User: The target is ADP-ribosyl cyclase/cyclic ADP-ribose hydrolase, from rosids.

Target sequence: MTTASQMNRSWKYDAFLSFRGEDTRDRFTGHLENALLRKGIYHFKDDKGLKKGEEIHPALVKAIEESRFSLVVFSRNYAASIWCLNELVKIIECKQSRGQIIKPIFYDVEPSEVRNQNGFYGDALSKQEQEFKHNMEKVKKWREALTEAGNLSGWTIAG

Starting minibinder: MLIREYLETSAFIAVQMLDFVRRTPDLSREEKLRLLEAIARQIRRNVELTPEIREVLEKSVRDAIDEIRQ

Backbone model:
Amino acid sequence: MTTASQMNRSWKYDAFLSFRGEDTRDRFTGHLENALLRKGIYHFKDDKGLKKGEEIHPALVKAIEESRFSLVVFSRNYAASIWCLNELVKIIECKQSRGQIIKPIFYDVEPSEVRNQNGFYGDALSKQEQEFKHNMEKVKKWREALTEAGNLSGWTIAG
Amino acid sequence: MLIREYLETSAFIAVQMLDFVRRTPDLSREEKLRLLEAIARQIRRNVELTPEIREVLEKSVRDAIDEIRQ
């Protein structure tokens, strides 16, 4: 994929929102979404139950690919959701292959916790390793995506 | 106008963080001040902001801190 190929593409969405609903839907993510709406920024979030099985739904893949930005809200339980982790892997892939912009927001977690998989992220990935011991390549991809995302320029709301 | 706003997505997020902290009812005064000061440090260090936008955001955070301290 080249930058020229990206420049010829019409984006369907301005932003894709990746977040752990139980942590942030009625808190920061809800606030952020209302602001996007007020600004006329067209965004996608999965509120239609597309999270089924162990693989990312094709509709989510398409939405990520057709978004100009990905806004990723990292929170306490983000890495406990294989759905969030699968979204993140695709988001990182699209940054690398399509030049899409990722804006990480670290909500009540530090970037280093995400980057190094420490604290709640360490606990979550240890559990994922036990549950997916027959597919450790998938766990490796999850860790690599978290490491890359934790190194991106972003914003932190942690105190 | 929308294209210009994408270039300022980092600034947009900073504004939303500031507004969220100011309006959240379960945060104590001390917690809000701690978070606002952390936001101010991030604004100073953020390489995606233009000097003009950084100055506006720094003023906004300073005003929010002053309001809470009154």

All structures and binding changes here are computed predictions, not laboratory measurements.

Is swapping the binder's isoleucine 13 to methionine and phenylalanine 20 to isoleucine an upgrade?

Model: No, a large predicted downgrade. On the binder's first helix, Ile13 rests against target Lys103, Ile105 and Trp155, while Phe20 meets target Arg27, Phe28, His31 and Tyr107. The candidate has no reliable bound arrangement. Both replacements are hydrophobic, so side-chain shape may matter at one or both sites.

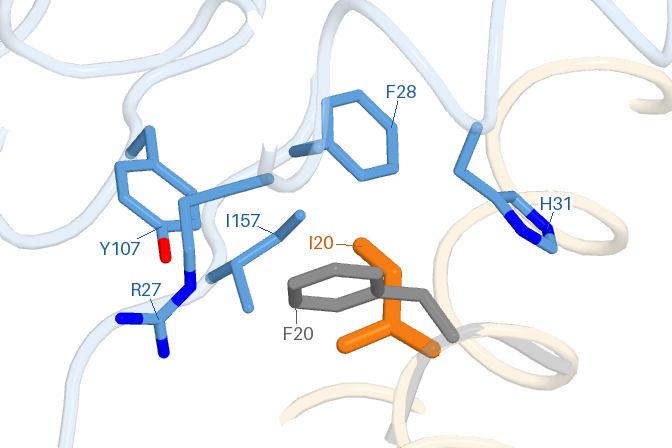
Phenylalanine 20 to isoleucine, overlaid on the parent's pose near target Arg27, Phe28, His31 and Tyr107, with the old side chain gray, the new one orange and target residues blue. Each close-up shows one of several predicted models, with close polar atoms joined by dashes; only those that persist from model to model count as bonds in the text.

User: Is this binder improved by phenylalanine 12 to leucine and valine 21 to lysine?

Model: It appears not; predicted binding worsens sharply, with no dependable placement. In the parent sequence, Phe12 covers target Ala35, Leu36 and Lys39, and binder Val21 makes no lasting contact. Either altered packing or the added charge could be responsible.

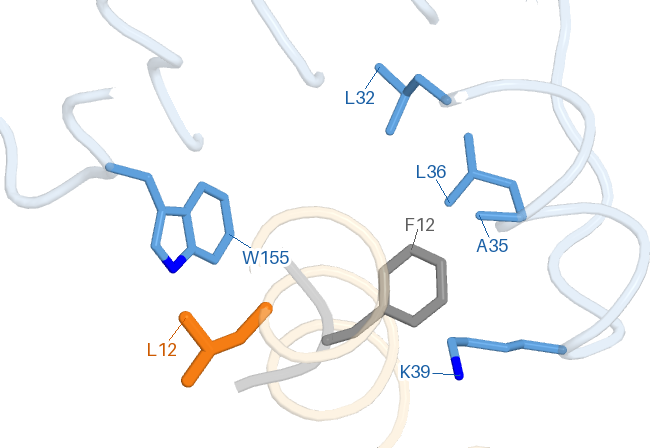
Phenylalanine 12 to leucine, beside target Ala35, Leu36 and Lys39.

User: What do glutamate 5 to asparagine and asparagine 46 to histidine do to binding?

Model: Nothing notable; predicted binding holds steady. Binder position 5 has no stable target contact either way, and the loop's His46 leans on target Trp155 as asparagine does. The parent sequence stays.

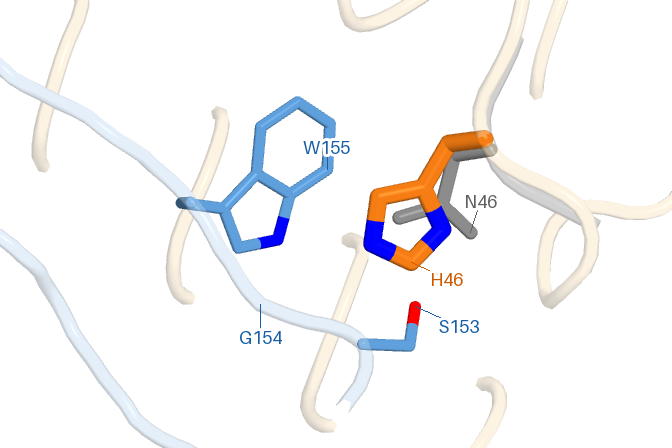
Asparagine 46 to histidine, beside target Ser153, Gly154 and Trp155.

User: Is phenylalanine 20 to tyrosine with aspartate 26 to leucine an upgrade?

Model: Yes, a predicted upgrade. Binder Tyr20 keeps its ring against target Arg27, Phe28 and His31 and adds a hydrogen bond to target Tyr107. In the binder's loop, Leu26 trades a salt bridge with target Arg27 for packing against it. Either change could supply the gain, and both enter the parent sequence.

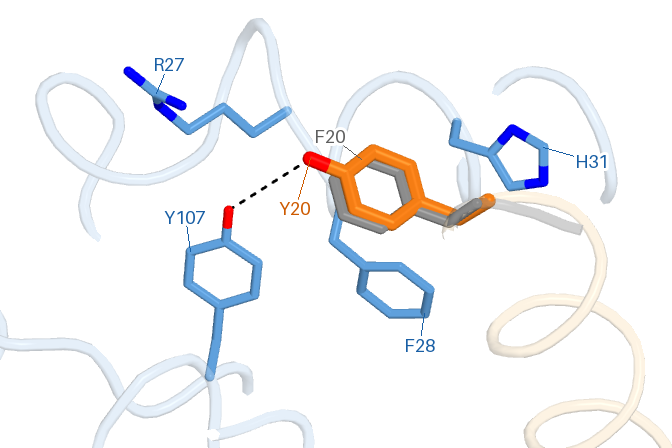
Phenylalanine 20 to tyrosine, among target Arg27, Phe28, His31 and Tyr107.

User: Is this binder improved by isoleucine 43 to glutamine and asparagine 46 to tyrosine?

Model: It appears not; modelled binding is far worse, and the candidate's position becomes uncertain. Both original residues touch target Trp155. A polar glutamine may suit that ring poorly, or tyrosine may crowd it.

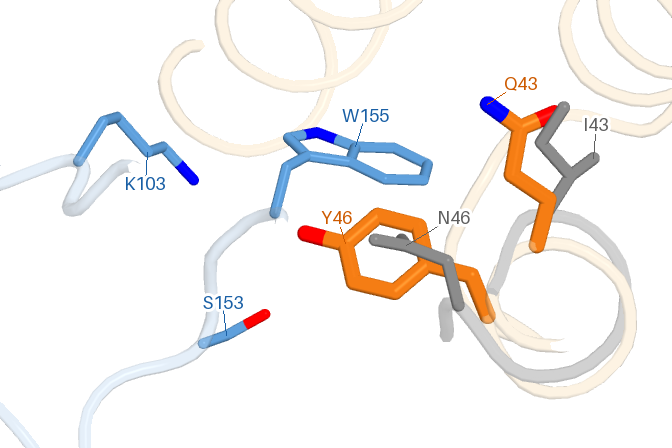
Isoleucine 43 to glutamine and asparagine 46 to tyrosine, overlaid on the parent's pose near target Lys103, Ser153 and Trp155.

User: What do serine 10 to tryptophan and glutamine 16 to tyrosine do to binding?

Model: They greatly weaken predicted binding. Binder Ser10 hydrogen-bonds to target Trp155, while Gln16 lies against target Phe28, Leu32 and Ala35, with a backbone hydrogen bond to His31. No convincing complex emerges after the swaps, perhaps because the large rings lack room.

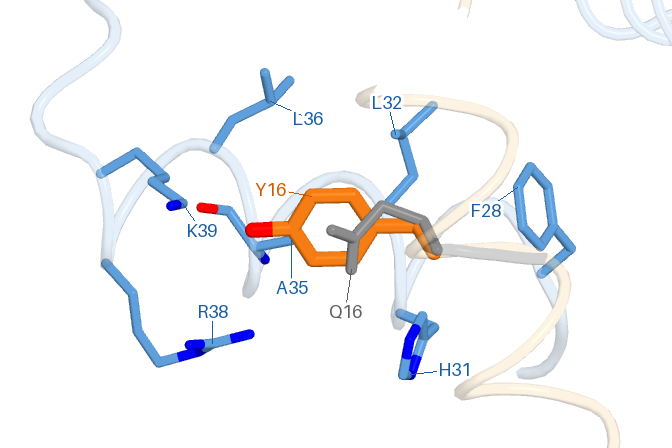
Glutamine 16 to tyrosine, overlaid on the parent's pose near target Phe28, His31, Leu32 and Ala35.

User: Is tyrosine 20 to phenylalanine with isoleucine 43 to methionine an upgrade?

Model: No, a predicted downgrade. Binder Phe20 keeps its packing but cannot hydrogen-bond to target Tyr107, and binder Met43 still touches target Trp155. Elsewhere, binder Ser10 loses a hydrogen bond to Trp155, and binder Gln16 leaves target Phe28. These small losses may add up.

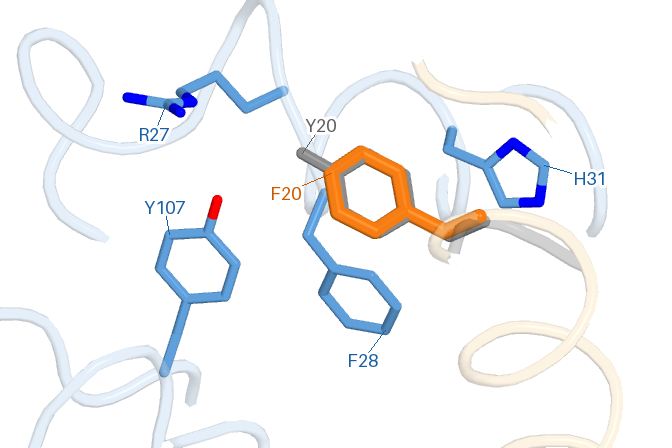
Tyrosine 20 to phenylalanine, among target Arg27, Phe28, His31 and Tyr107.

User: Is this binder improved by glutamine 42 to tyrosine and isoleucine 43 to leucine?

Model: It appears not; computed binding falls steeply, leaving no trustworthy pose. Both original residues meet target Trp155 from the second helix. Binder Gln42 also touches target Thr156 and hydrogen-bonds to its backbone, a geometry tyrosine probably cannot copy, though leucine may contribute to the loss.

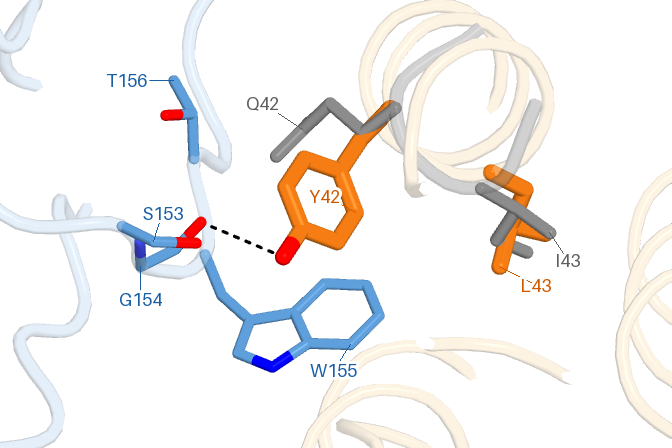
Glutamine 42 to tyrosine and isoleucine 43 to leucine, beside target Trp155 and Thr156.

User: What do leucine 35 to phenylalanine and isoleucine 39 to arginine do to binding?

Model: They are expected to weaken it severely. Binder Leu35 sits against target Ile157 and Ala158, while binder Ile39 only grazes target Trp155 and Thr156. The candidate cannot be placed reliably; added bulk or charge might disturb the interface or the binder's own helix packing.

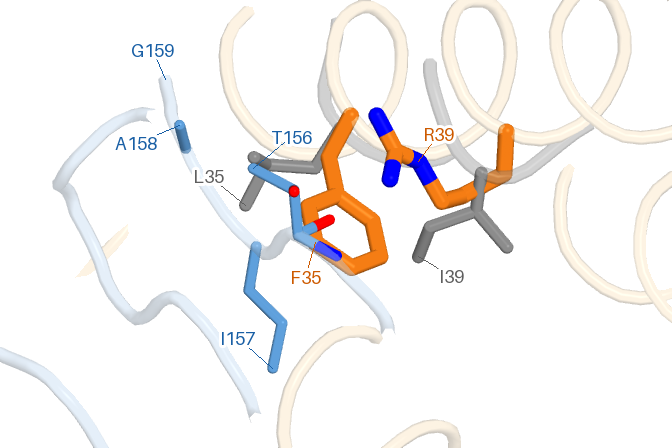
Leucine 35 to phenylalanine and isoleucine 39 to arginine, overlaid on the parent's pose near target Thr156, Ile157 and Ala158.

User: Is aspartate 19 to phenylalanine with arginine 34 to aspartate an upgrade?

Model: No, a major predicted downgrade, without a credible docking. Binder Asp19 touches and hydrogen-bonds to target His31, and binder Arg34 just brushes target Gly159. Losing that bond or reversing the arginine's charge could be costly.

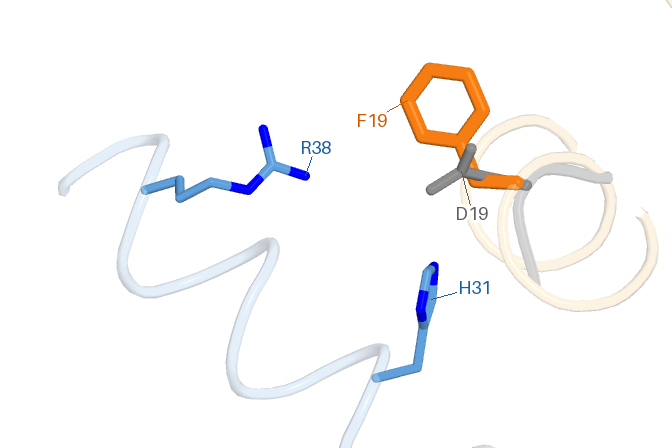
Aspartate 19 to phenylalanine, overlaid on the parent's pose near target His31 and Arg38.

User: Is this binder improved by phenylalanine 12 to tyrosine and alanine 14 to glutamine?

Model: It appears not; predicted binding worsens greatly. Binder Tyr12 retains target Lys39 but loses Ala35, Leu36 and Ile41, a nonpolar patch that may disfavor its hydroxyl. Binder Gln14 still meets target Trp155. The binder shifts, bringing its Arg34 against target Gly159, while its Ile13, Gln16 and Ile43 lose target Lys103, Phe28 and Trp155, respectively.

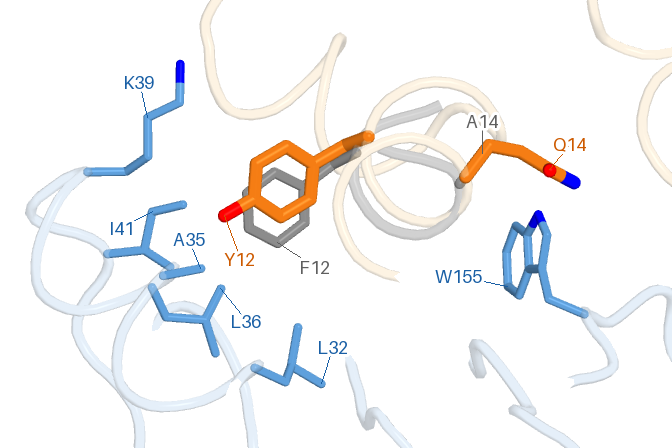
Phenylalanine 12 to tyrosine and alanine 14 to glutamine, near target Ala35, Leu36, Lys39, Ile41 and Trp155.

User: What do isoleucine 3 to arginine and tyrosine 20 to phenylalanine do to binding?

Model: Nothing notable; modelled binding holds, and the parent sequence stays. Binder position 3 has no lasting contact either way, while binder Glu5 gains target Ile101. Hydrogen bonds from binder positions 10, 19 and 20 to target Trp155, His31 and Tyr107 disappear, suggesting that the tyrosine's hydroxyl is not essential.

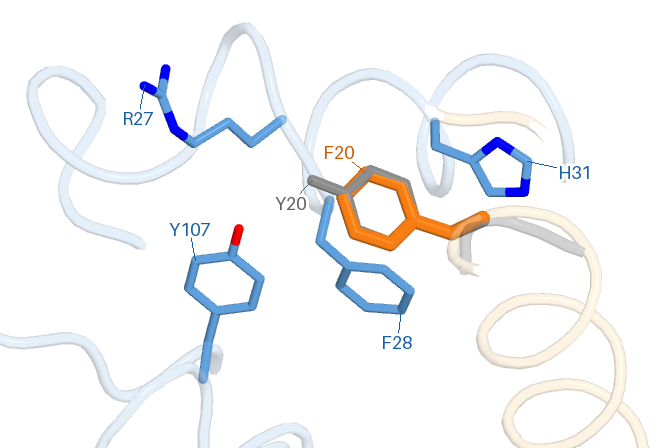
Tyrosine 20 to phenylalanine, beside target Arg27, Phe28, His31 and Tyr107.

User: Is serine 10 to asparagine with phenylalanine 12 to threonine an upgrade?

Model: Yes, a predicted upgrade, and both swaps join the parent sequence. Binder Asn10 hydrogen-bonds to target Trp155, though serine's backbone bond is gone. The smaller Thr12 keeps target Ala35 and Leu36 but releases Lys39 and Ile41.

The binder shifts: its Ile3 reaches target Arg68, and its Glu5 meets the like-charged target Asp14. Its Ile13 leaves target Lys103, and its Gln16 and Asp19 lose hydrogen bonds to target His31. The new seating may fit better overall, but these mixed changes do not clearly explain the gain.

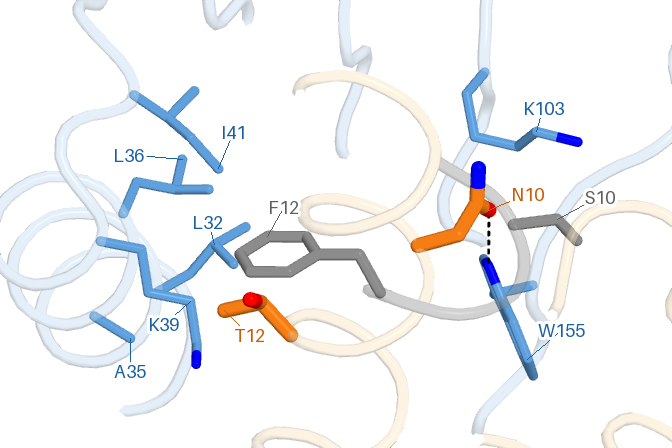
Serine 10 to asparagine and phenylalanine 12 to threonine, near target Ala35, Leu36, Lys39 and Trp155.

User: Is this binder improved by threonine 9 to isoleucine and lysine 59 to glutamine?

Model: It appears not; predicted binding worsens. Binder Ile9 keeps target Phe69 and Leu71 but exchanges Leu36 for Ile41, while binder Glu5 and Ile13 lose packing against target Asp14 and Leu32, respectively. Position 59, on the binder's third helix, has no steady target contact, though it could act indirectly.

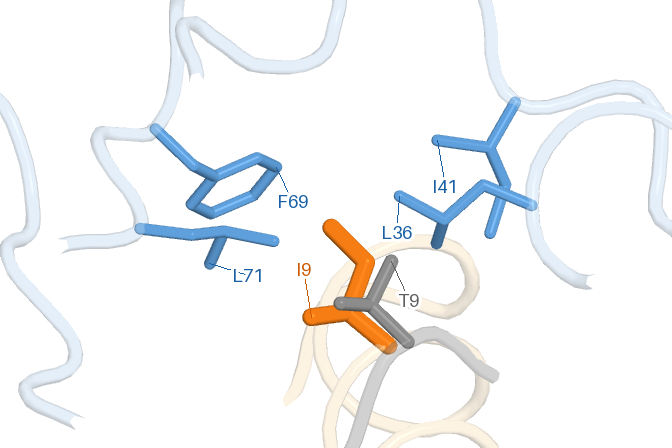
Threonine 9 to isoleucine, among target Leu36, Ile41, Phe69 and Leu71.

User: What do glutamate 5 to glutamine and valine 21 to lysine do to binding?

Model: They sharply weaken computed binding, leaving the pose unresolved. Neutralizing binder Glu5 should ease repulsion from target Asp14, but sacrifices a salt bridge with target Arg68. The parent's Val21 now touches target Ile157, an unpromising neighbor for lysine. This lysine swap also appears in an earlier steep loss, making it a suspect, though it never occurs alone.

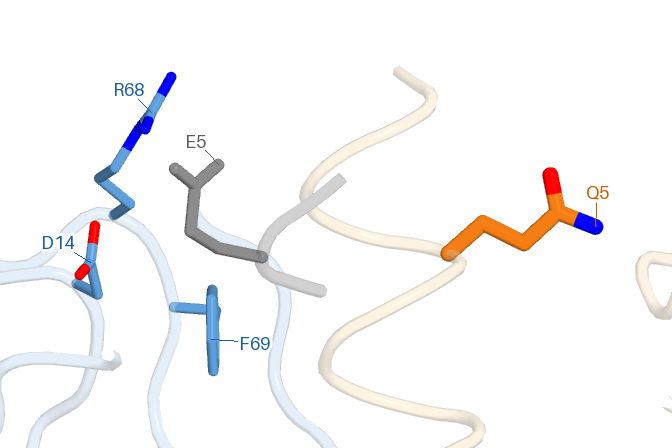
Glutamate 5 to glutamine, overlaid on the parent's pose near target Asp14, Arg68 and Phe69.

User: Is threonine 9 to isoleucine with glutamine 16 to alanine an upgrade?

Model: No, more of a predicted sidegrade. Binder Ile9 keeps target Phe69 and Leu71 but loses Leu36; binder Ala16 keeps target Phe28 and Leu32 but loses His31 and Ala35. Other contacts go too, including binder Tyr6's hydrogen bond to target Lys103. New packing by binder Asn10, Thr12 and Ile13 against target Trp155, Ile41 and Lys103 may compensate. Neither swap is kept.

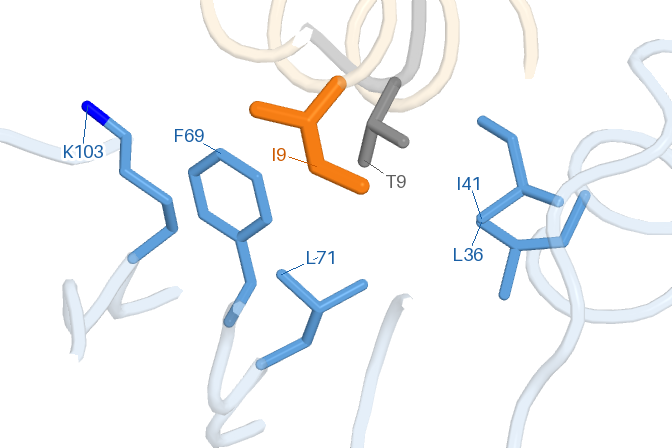
Threonine 9 to isoleucine, near target Leu36, Ile41, Phe69, Leu71 and Lys103.

User: Which design comes out best?

Model: The one combining serine 10 to asparagine, phenylalanine 12 to threonine, phenylalanine 20 to tyrosine and aspartate 26 to leucine. Its predicted binding is far better than the starting design's, with a confidently modelled interface.

Final sequence: MLIREYLETNATIAVQMLDYVRRTPLLSREEKLRLLEAIARQIRRNVELTPEIREVLEKSVRDAIDEIRQ

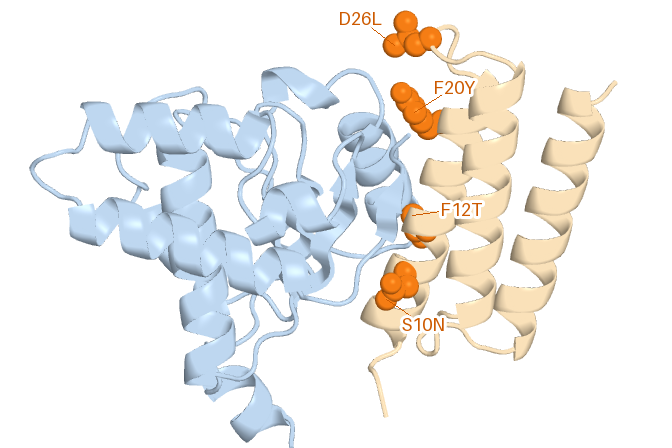
The whole final complex, with the target pale blue, the binder pale orange and side chains that differ from the start as orange spheres.

User: What does this target want from a binder?

Model: The predictions favor surrounding target Trp155 with the binder's nonpolar Ile13, Ala14, Met17 and Ile43, plus asparagine or histidine at 46. Amides supply hydrogen bonds: binder Asn10 to Trp155, and binder Gln42 to the backbone of target Thr156.

Along the binder's first helix, they favor compact threonines at 9 and 12 against target Leu36, glutamine or possibly alanine at 16 against target Phe28 and Leu32, and an aromatic ring at 20, preferably tyrosine, by target Tyr107. Binder Tyr6 and Glu48 engage target Lys103, and binder Glu5 pairs with target Arg68. The binder's aliphatic Val21 and Leu35 cover target Ile157 and Ala158.

Because the swaps come in pairs, individual blame is tentative. Still, the predictions favor avoiding lysine at binder position 21, replacements for Ile43, and new aromatic rings at 10, 16, 19, 35, 42 or the bulkier tyrosine at 12 or 46.